The target was a DUF953 domain-containing protein from an unclassified Gemella.

Target sequence: MMQTFEENIKNFLKIISDDAQNKLSTEEGAIVFVGRSSCPFCRKFAPKLKNVVDQLEKNVYFVDSENVFDNNLVSFREKYNIKTVPALLILKNNEVKVVMDSSLSEKEIENFILA

Starting nanobody, numbered sequentially along the chain: QVQLVESGGGLVQAGGSLRLSCAASRSDFSTYYIGWYRQAPGKQRELVADISSDGTANYADSVKGRFTIARDNAKNTAYLQMNSLKPEDTAVYYCNAERDGPGGVELWGQGTQVTVSS

Backbone model:
């Protein structure tokens, strides 16, 4: 039986978009996942992300794209060109990398994070 | 630019039926996942039903057996048939269309009000 979206993200740190923007500006190696449980692509992506970051022993920040109380969400998504969810972002060498593709394999997710 | 338009909402007595429509202006409609969501006052938006590009449908537990989602790719339209309506179904209903990956987009309609009176 496949785990629920909530079970797959339970160890991620849920933050609002203002906090994620700060992490992506200041915390080298910060990993941000933007998604929502109602999105079938996010439900496909989340278990793969969980397996990869568990194996790498890395933390993930989660921004809920369905949070109506997150007032900066639209501006945050525009700043990082986040057109669709799931989106995975990482701060590396003062550059934010973004990928938006639920069909990535676990190996491809790992390569994105470690590159 | 308007790309999804919902219609078919209105006032109905409990036990009644409504059919919602979501018309898309995009020629690539058949490649999208289509979802119906609803939002009651003061609450988060929740998924009601979705249907994949190949026609596989899923439903929230609260509407199973009462609601049916369908799509007509020739007309670029998706439908939500709502039967045995309850006051708890009162909400603004939104259509969503999305596809991720290269060239993907996330589209939302403006919503249509459904009000179920006792």

All structures and binding effects described here were computed, not measured, and may be mistaken.

The first variant, p.Tyr33Arg in CDR1, was predicted to be beneficial. Tyrosine had rested against the target's Pro40 and Phe41. Arginine kept both contacts and added a hydrogen bond to the backbone of target Ser38, which may have outweighed its proximity to the target's similarly charged Arg36. This variant became the current lead.

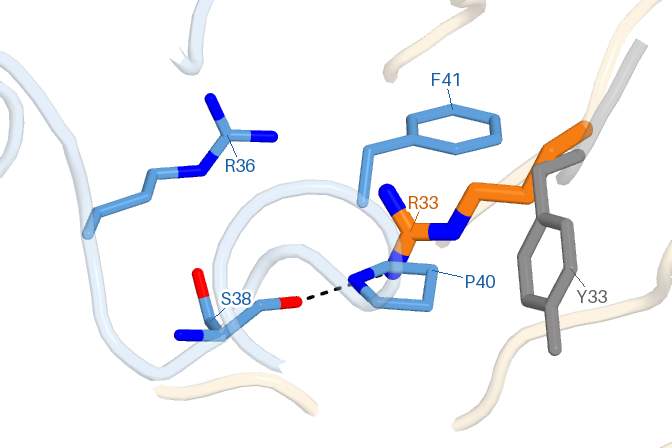
The p.Tyr33Arg site with target Arg36, Ser38, Pro40 and Phe41, showing the old side chain in gray, the new one in orange and target residues in blue. Each close-up shows one of several predicted models, with close polar atoms joined by dashes; the discussion ignores those that don't recur across predictions.

In CDR3, p.Gly104Tyr was predicted to be strongly deleterious. Glycine had only grazed target Thr84, and tyrosine merely brushed Thr84 and Lys83. The binder's Glu98 and Glu106 gained contacts, but its framework Tyr37 lost a hydrogen bond to target Arg36. The loop may have needed glycine's small size or flexibility.

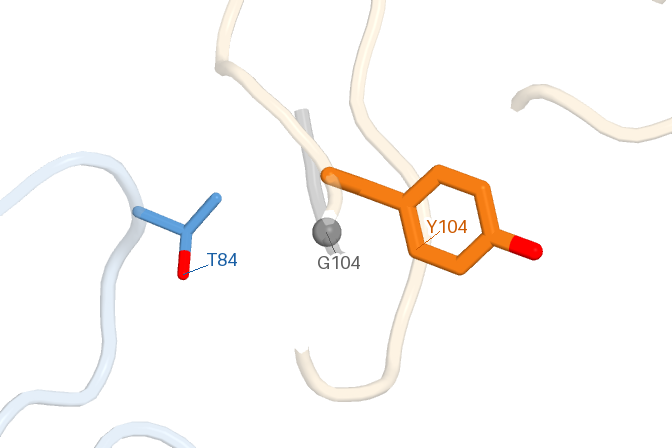
The p.Gly104Tyr site beside target Thr84.

A strongly deleterious effect was predicted for p.Arg99Leu, also in CDR3. Arginine had lightly touched target Phe41 and Thr84, whereas leucine made no lasting contact. The binder shifted, losing the hydrogen bonds from Tyr37 to target Arg36 and Ser38, and from Gln44 to the backbone of target Val68. Arg99 may therefore have helped position the nanobody despite touching little itself.

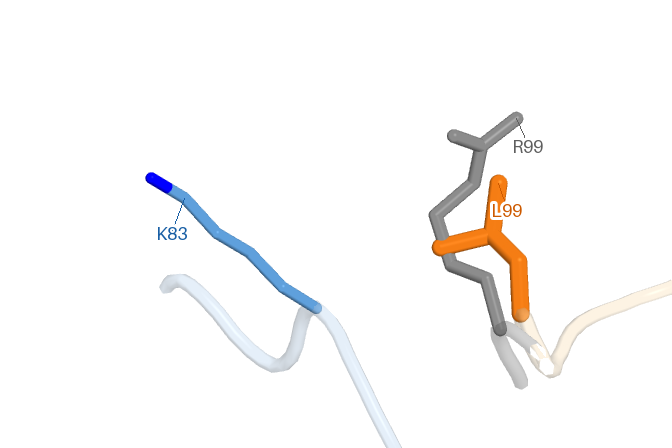
The p.Arg99Leu site with target Lys83, the old binder superimposed on the new pose.

The neighboring mutation p.Glu98Leu was predicted to be beneficial. Glutamate had formed a salt bridge with target Arg36 and lain against Phe41. Leucine gave up the salt bridge and packed against both Cys39 and Phe41, suggesting that this patch preferred a hydrocarbon to a charge.

Elsewhere in the binder, the Arg99 backbone bonded to target Thr84, Val105 settled against target Lys83, and Glu106 formed a backbone-to-backbone hydrogen bond with that lysine. Binder Arg33 lost its Ser38 bond and Phe41 contact but no longer sat close to Arg36. The current lead now carried p.Tyr33Arg/p.Glu98Leu.

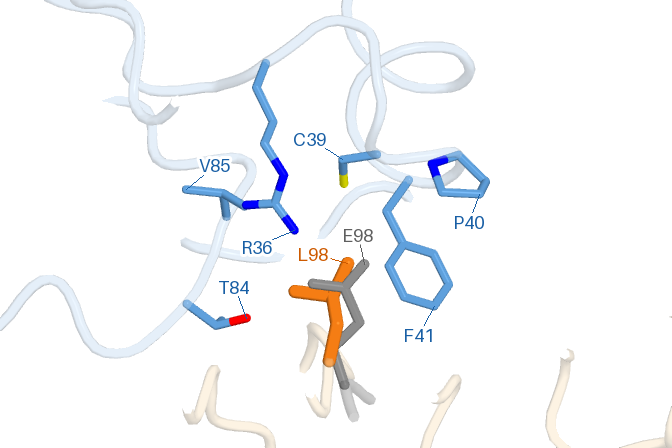
The p.Glu98Leu site among target Arg36, Cys39, Pro40, Phe41, Thr84 and Val85.

At the same position, p.Leu98Arg was predicted to be severely deleterious. Leucine had nestled against target Cys39 and Phe41, but with arginine the binder could not be placed reliably. A positive charge probably suited neither this nonpolar patch nor the nearby target Arg36.

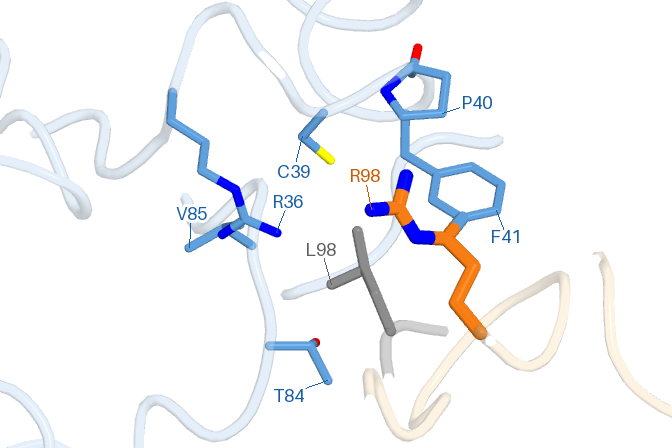
The p.Leu98Arg site among target Arg36, Cys39, Pro40, Phe41, Thr84 and Val85.

For p.Asp50Tyr in CDR2, the prediction was strongly deleterious. Aspartate had made only glancing contact with target Ser38 and Pro40, and the variant had no dependable pose. The ring may have been too bulky, or the lost charge may have mattered, but the contacts did not settle this.

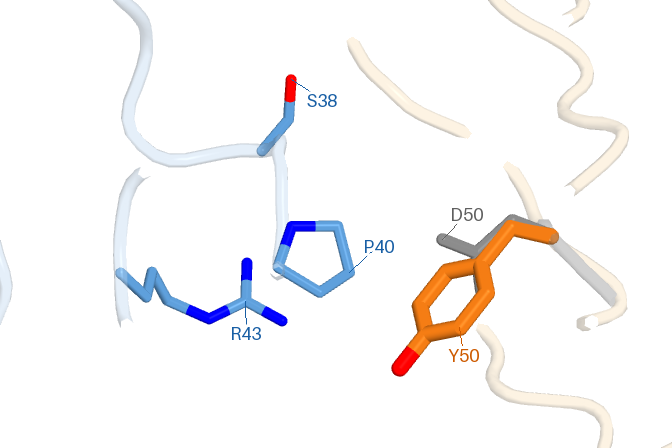
The p.Asp50Tyr site near target Ser38, Pro40 and Arg43, with the variant overlaid on the earlier pose.

The substitution p.Leu98Val was predicted to be highly deleterious. Leucine's packing against target Cys39 and Phe41 gave way to an uncertain binding mode. Valine is also hydrophobic but is one carbon shorter, so it may have failed to fill the space.

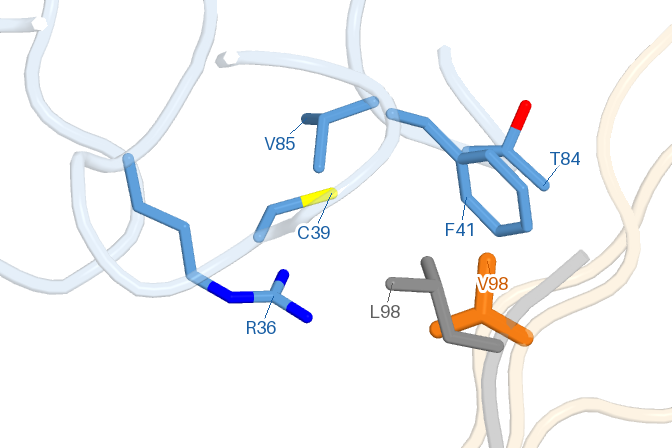
The p.Leu98Val site with target Arg36, Cys39, Phe41, Thr84 and Val85.

Combining p.Asp50Asn/p.Asn96Gly/p.Leu98Phe was predicted to be strongly deleterious. In the current lead, Asp50 had skimmed target Ser38 and Pro40, CDR3 Asn96 had skimmed target Arg36, and Leu98 had packed against Cys39 and Phe41. No trustworthy complex emerged. Phenylalanine might have crowded the patch, but its effect could not be separated from the other mutations.

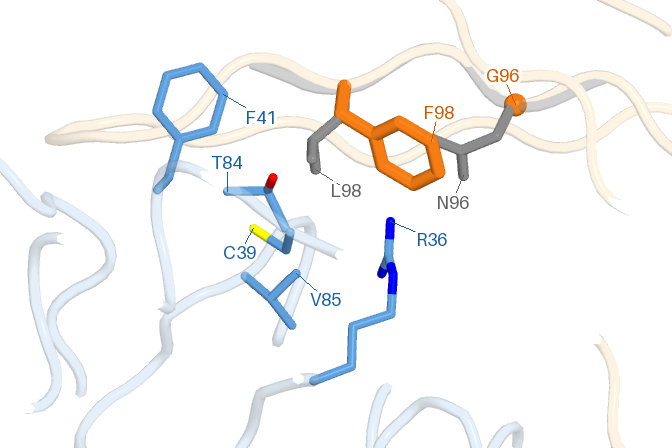
The p.Leu98Phe and p.Asn96Gly sites near target Arg36, Cys39 and Phe41, with the variant overlaid on the earlier pose.

The variant p.Asp50Ser/p.Leu98Arg/p.Arg99Ser was predicted to be severely deleterious. It altered the lightly engaged Asp50, the well-packed Leu98 and Arg99, whose backbone had bonded to target Thr84, and its placement was unreliable. Arginine at 98 had already had this effect alone, so little could be learned about either serine.

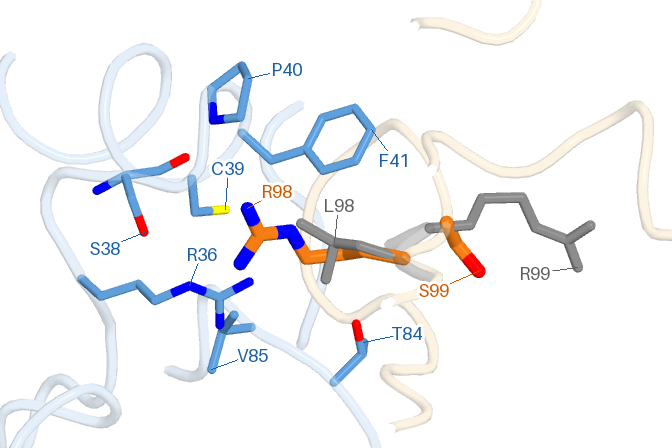
The p.Leu98Arg and p.Arg99Ser sites near target Arg36, Cys39, Phe41 and Thr84, with the variant overlaid on the earlier pose.

Together, p.Arg33Leu/p.Leu98Ile/p.Val105Thr were predicted to be beneficial. Leu33 packed against target Pro40 as arginine had, without the charge. Ile98 kept the contact with target Phe41 but not with Cys39. In CDR3, Thr105 replaced valine's packing against target Lys83 with a hydrogen bond to its backbone. Binder Asn96 also gained a hydrogen bond to target Arg36, while Glu106 stopped packing against target Thr84. No single mutation could be credited, and all three were carried into the current lead.

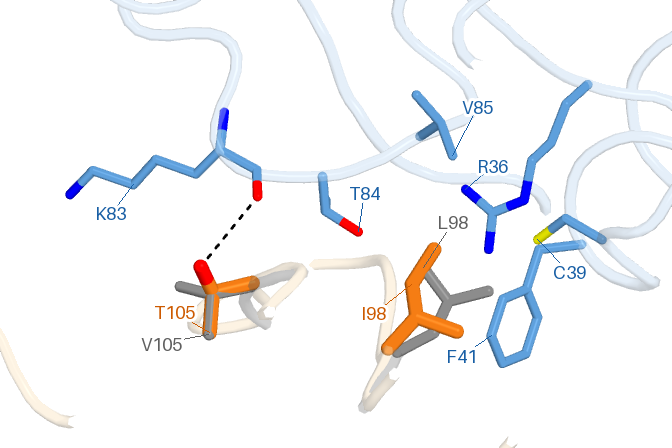
The p.Leu98Ile and p.Val105Thr sites with target Arg36, Cys39, Phe41, Lys83, Thr84 and Val85.

Within CDR3, p.Asn96Arg/p.Arg99Gln/p.Gly101Asp was predicted to be strongly deleterious. Asn96 had hydrogen-bonded to target Arg36, and the backbones of Arg99 and Gly101 to target Thr84 and Met100, respectively. The variant could not be positioned with confidence. Arg96 may have repelled Arg36, and replacing glycine may have strained the loop, but neither was tested alone.

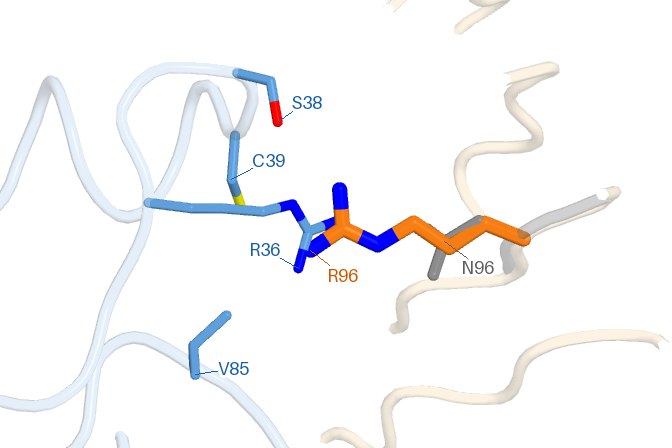
The p.Asn96Arg site near target Arg36, Ser38, Cys39 and Val85, with the variant overlaid on the earlier pose.

A severely deleterious effect was predicted for p.Asn96Trp/p.Arg99Ser/p.Glu106Asp. Besides changing the bonded Asn96 and Arg99, it shortened Glu106, which had formed salt bridges with target Arg36 and Arg77 and a backbone bond with Lys83. No reliable pose remained. Aspartate keeps the charge but may have lacked the reach, although tryptophan's bulk or the loss of Arg99 could equally have been responsible.

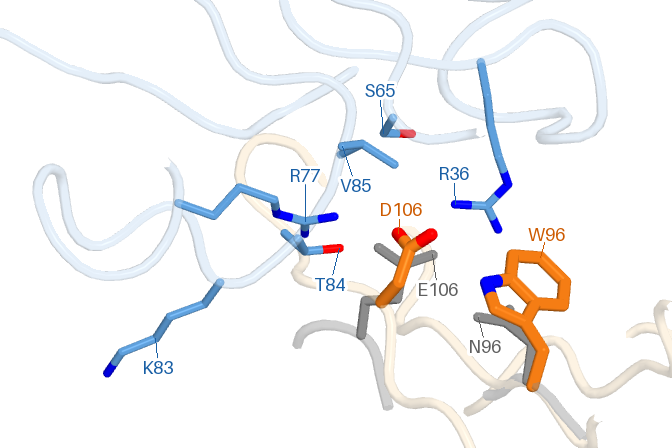
The p.Glu106Asp and p.Asn96Trp sites near target Arg36, Arg77 and Lys83, with the variant overlaid on the earlier pose.

The single mutation p.Gly104Glu was predicted to be highly deleterious. Glycine had lain just within reach of target Lys83 and Thr84. Glutamate left the pose undetermined despite the opposite charge on the nearby lysine. Taken with the tyrosine result, this suggested that the loop needed glycine here for its shape.

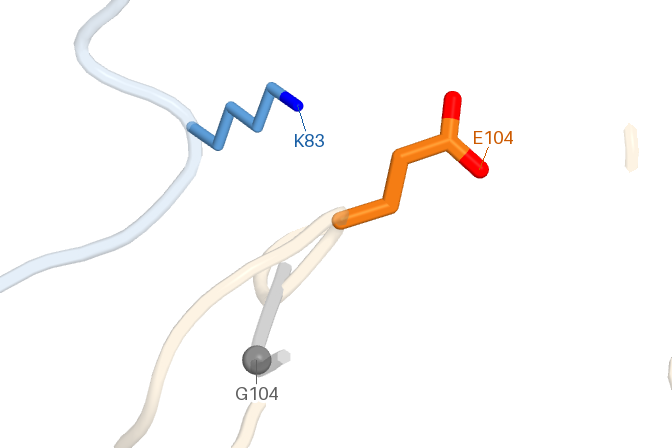
The p.Gly104Glu site beside target Lys83, with the variant overlaid on the earlier pose.

With p.Ile98Ala/p.Arg99Gln/p.Gly104Asn, the predicted effect was strongly deleterious. Ile98 had packed against target Phe41, the Arg99 backbone had bonded to target Thr84, and Gly104 had grazed Lys83 and Thr84. The variant found no convincing placement. Alanine probably left a gap, but all three positions had already proved sensitive, so the cause was unclear.

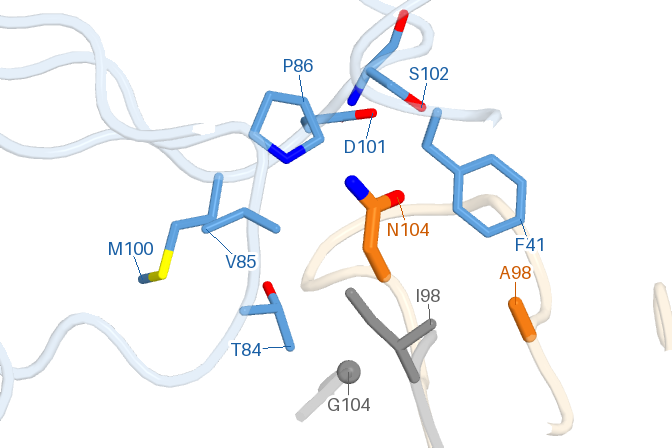
The p.Gly104Asn and p.Ile98Ala sites with target Phe41, Thr84, Val85, Pro86 and Met100.

On its own, p.Arg99Tyr was predicted to be strongly deleterious. The backbone hydrogen bond to target Thr84 disappeared, and tyrosine only brushed target Phe41. Binder Gly101 also lost its backbone bond to target Met100, and framework Gln39 its packing against target Val68. Any residue could in principle supply the Thr84 bond, so arginine's side chain probably helped hold the loop in place.

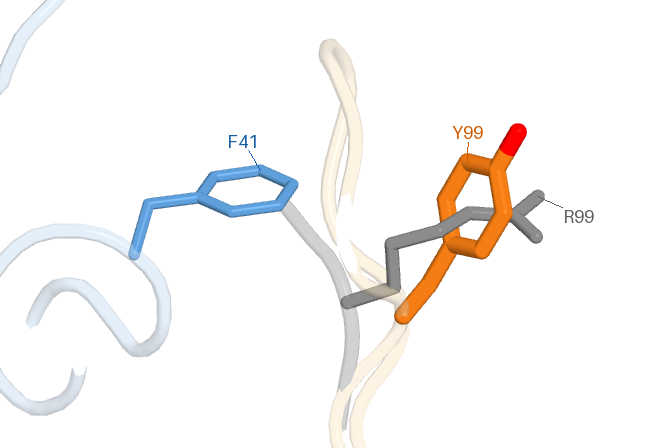
The p.Arg99Tyr site beside target Phe41, the old binder superimposed on the new pose.

The mutation p.Thr105Ile was predicted to be neutral. Isoleucine traded threonine's hydrogen bond to the backbone of target Lys83 for packing against that residue, and binder Glu106 regained its contact with target Thr84. The exchange appeared roughly even, and the current lead kept threonine.

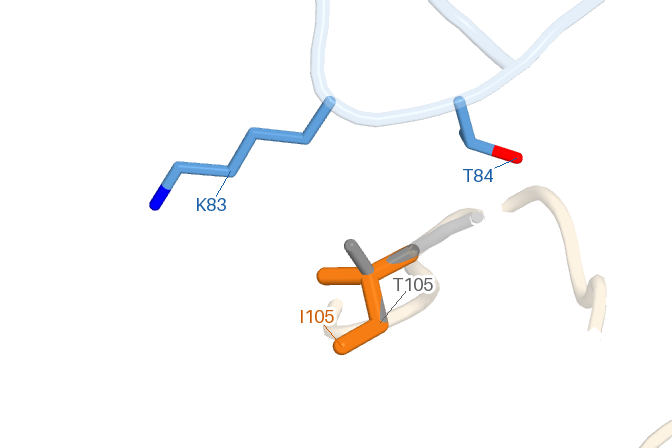
The p.Thr105Ile site with target Lys83 and Thr84.

The best design overall carried p.Tyr33Leu/p.Glu98Ile/p.Val105Thr relative to the starting nanobody. It had a confidently modelled interface and was predicted to be a large improvement.

Final sequence: QVQLVESGGGLVQAGGSLRLSCAASRSDFSTYLIGWYRQAPGKQRELVADISSDGTANYADSVKGRFTIARDNAKNTAYLQMNSLKPEDTAVYYCNAIRDGPGGTELWGQGTQVTVSS

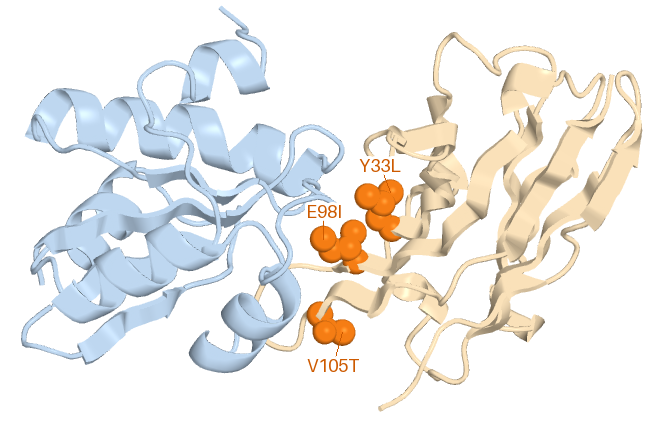
The whole final complex, with the target in pale blue, the binder in pale orange and the side chains that differ from the start as orange spheres.

For this target, the predictions favored a medium-sized aliphatic side chain at binder position 98, leucine or isoleucine, against target Phe41. Valine and arginine were strongly disfavored there. Position 33 covered target Pro40 with either arginine or leucine, and position 105 met target Lys83 about equally well with threonine or isoleucine.

Polar contacts surrounded this packing. Binder Glu106 paired with target Arg36 and Arg77, Asn96 bonded to Arg36, Asp100 bonded to Ser102 while resting on Phe41 and Pro86, and Gly101 met the Met100 backbone. In the framework, Tyr37 and Leu47 engaged target Ser38, with Tyr37 also bonding to Arg36, while Gln39, Gln44 and Arg45 covered the target loop from Asn67 to Phe69. These residues were either unchanged or altered only in combination, so their importance was inferred mainly from the models.

The predictions also favored keeping the binder's Arg99, Gly104 and, on thinner evidence, Asp50. None packed closely against the target, yet every variant that replaced one was predicted to be strongly deleterious. Light contact was a poor reason to treat a position as free to change.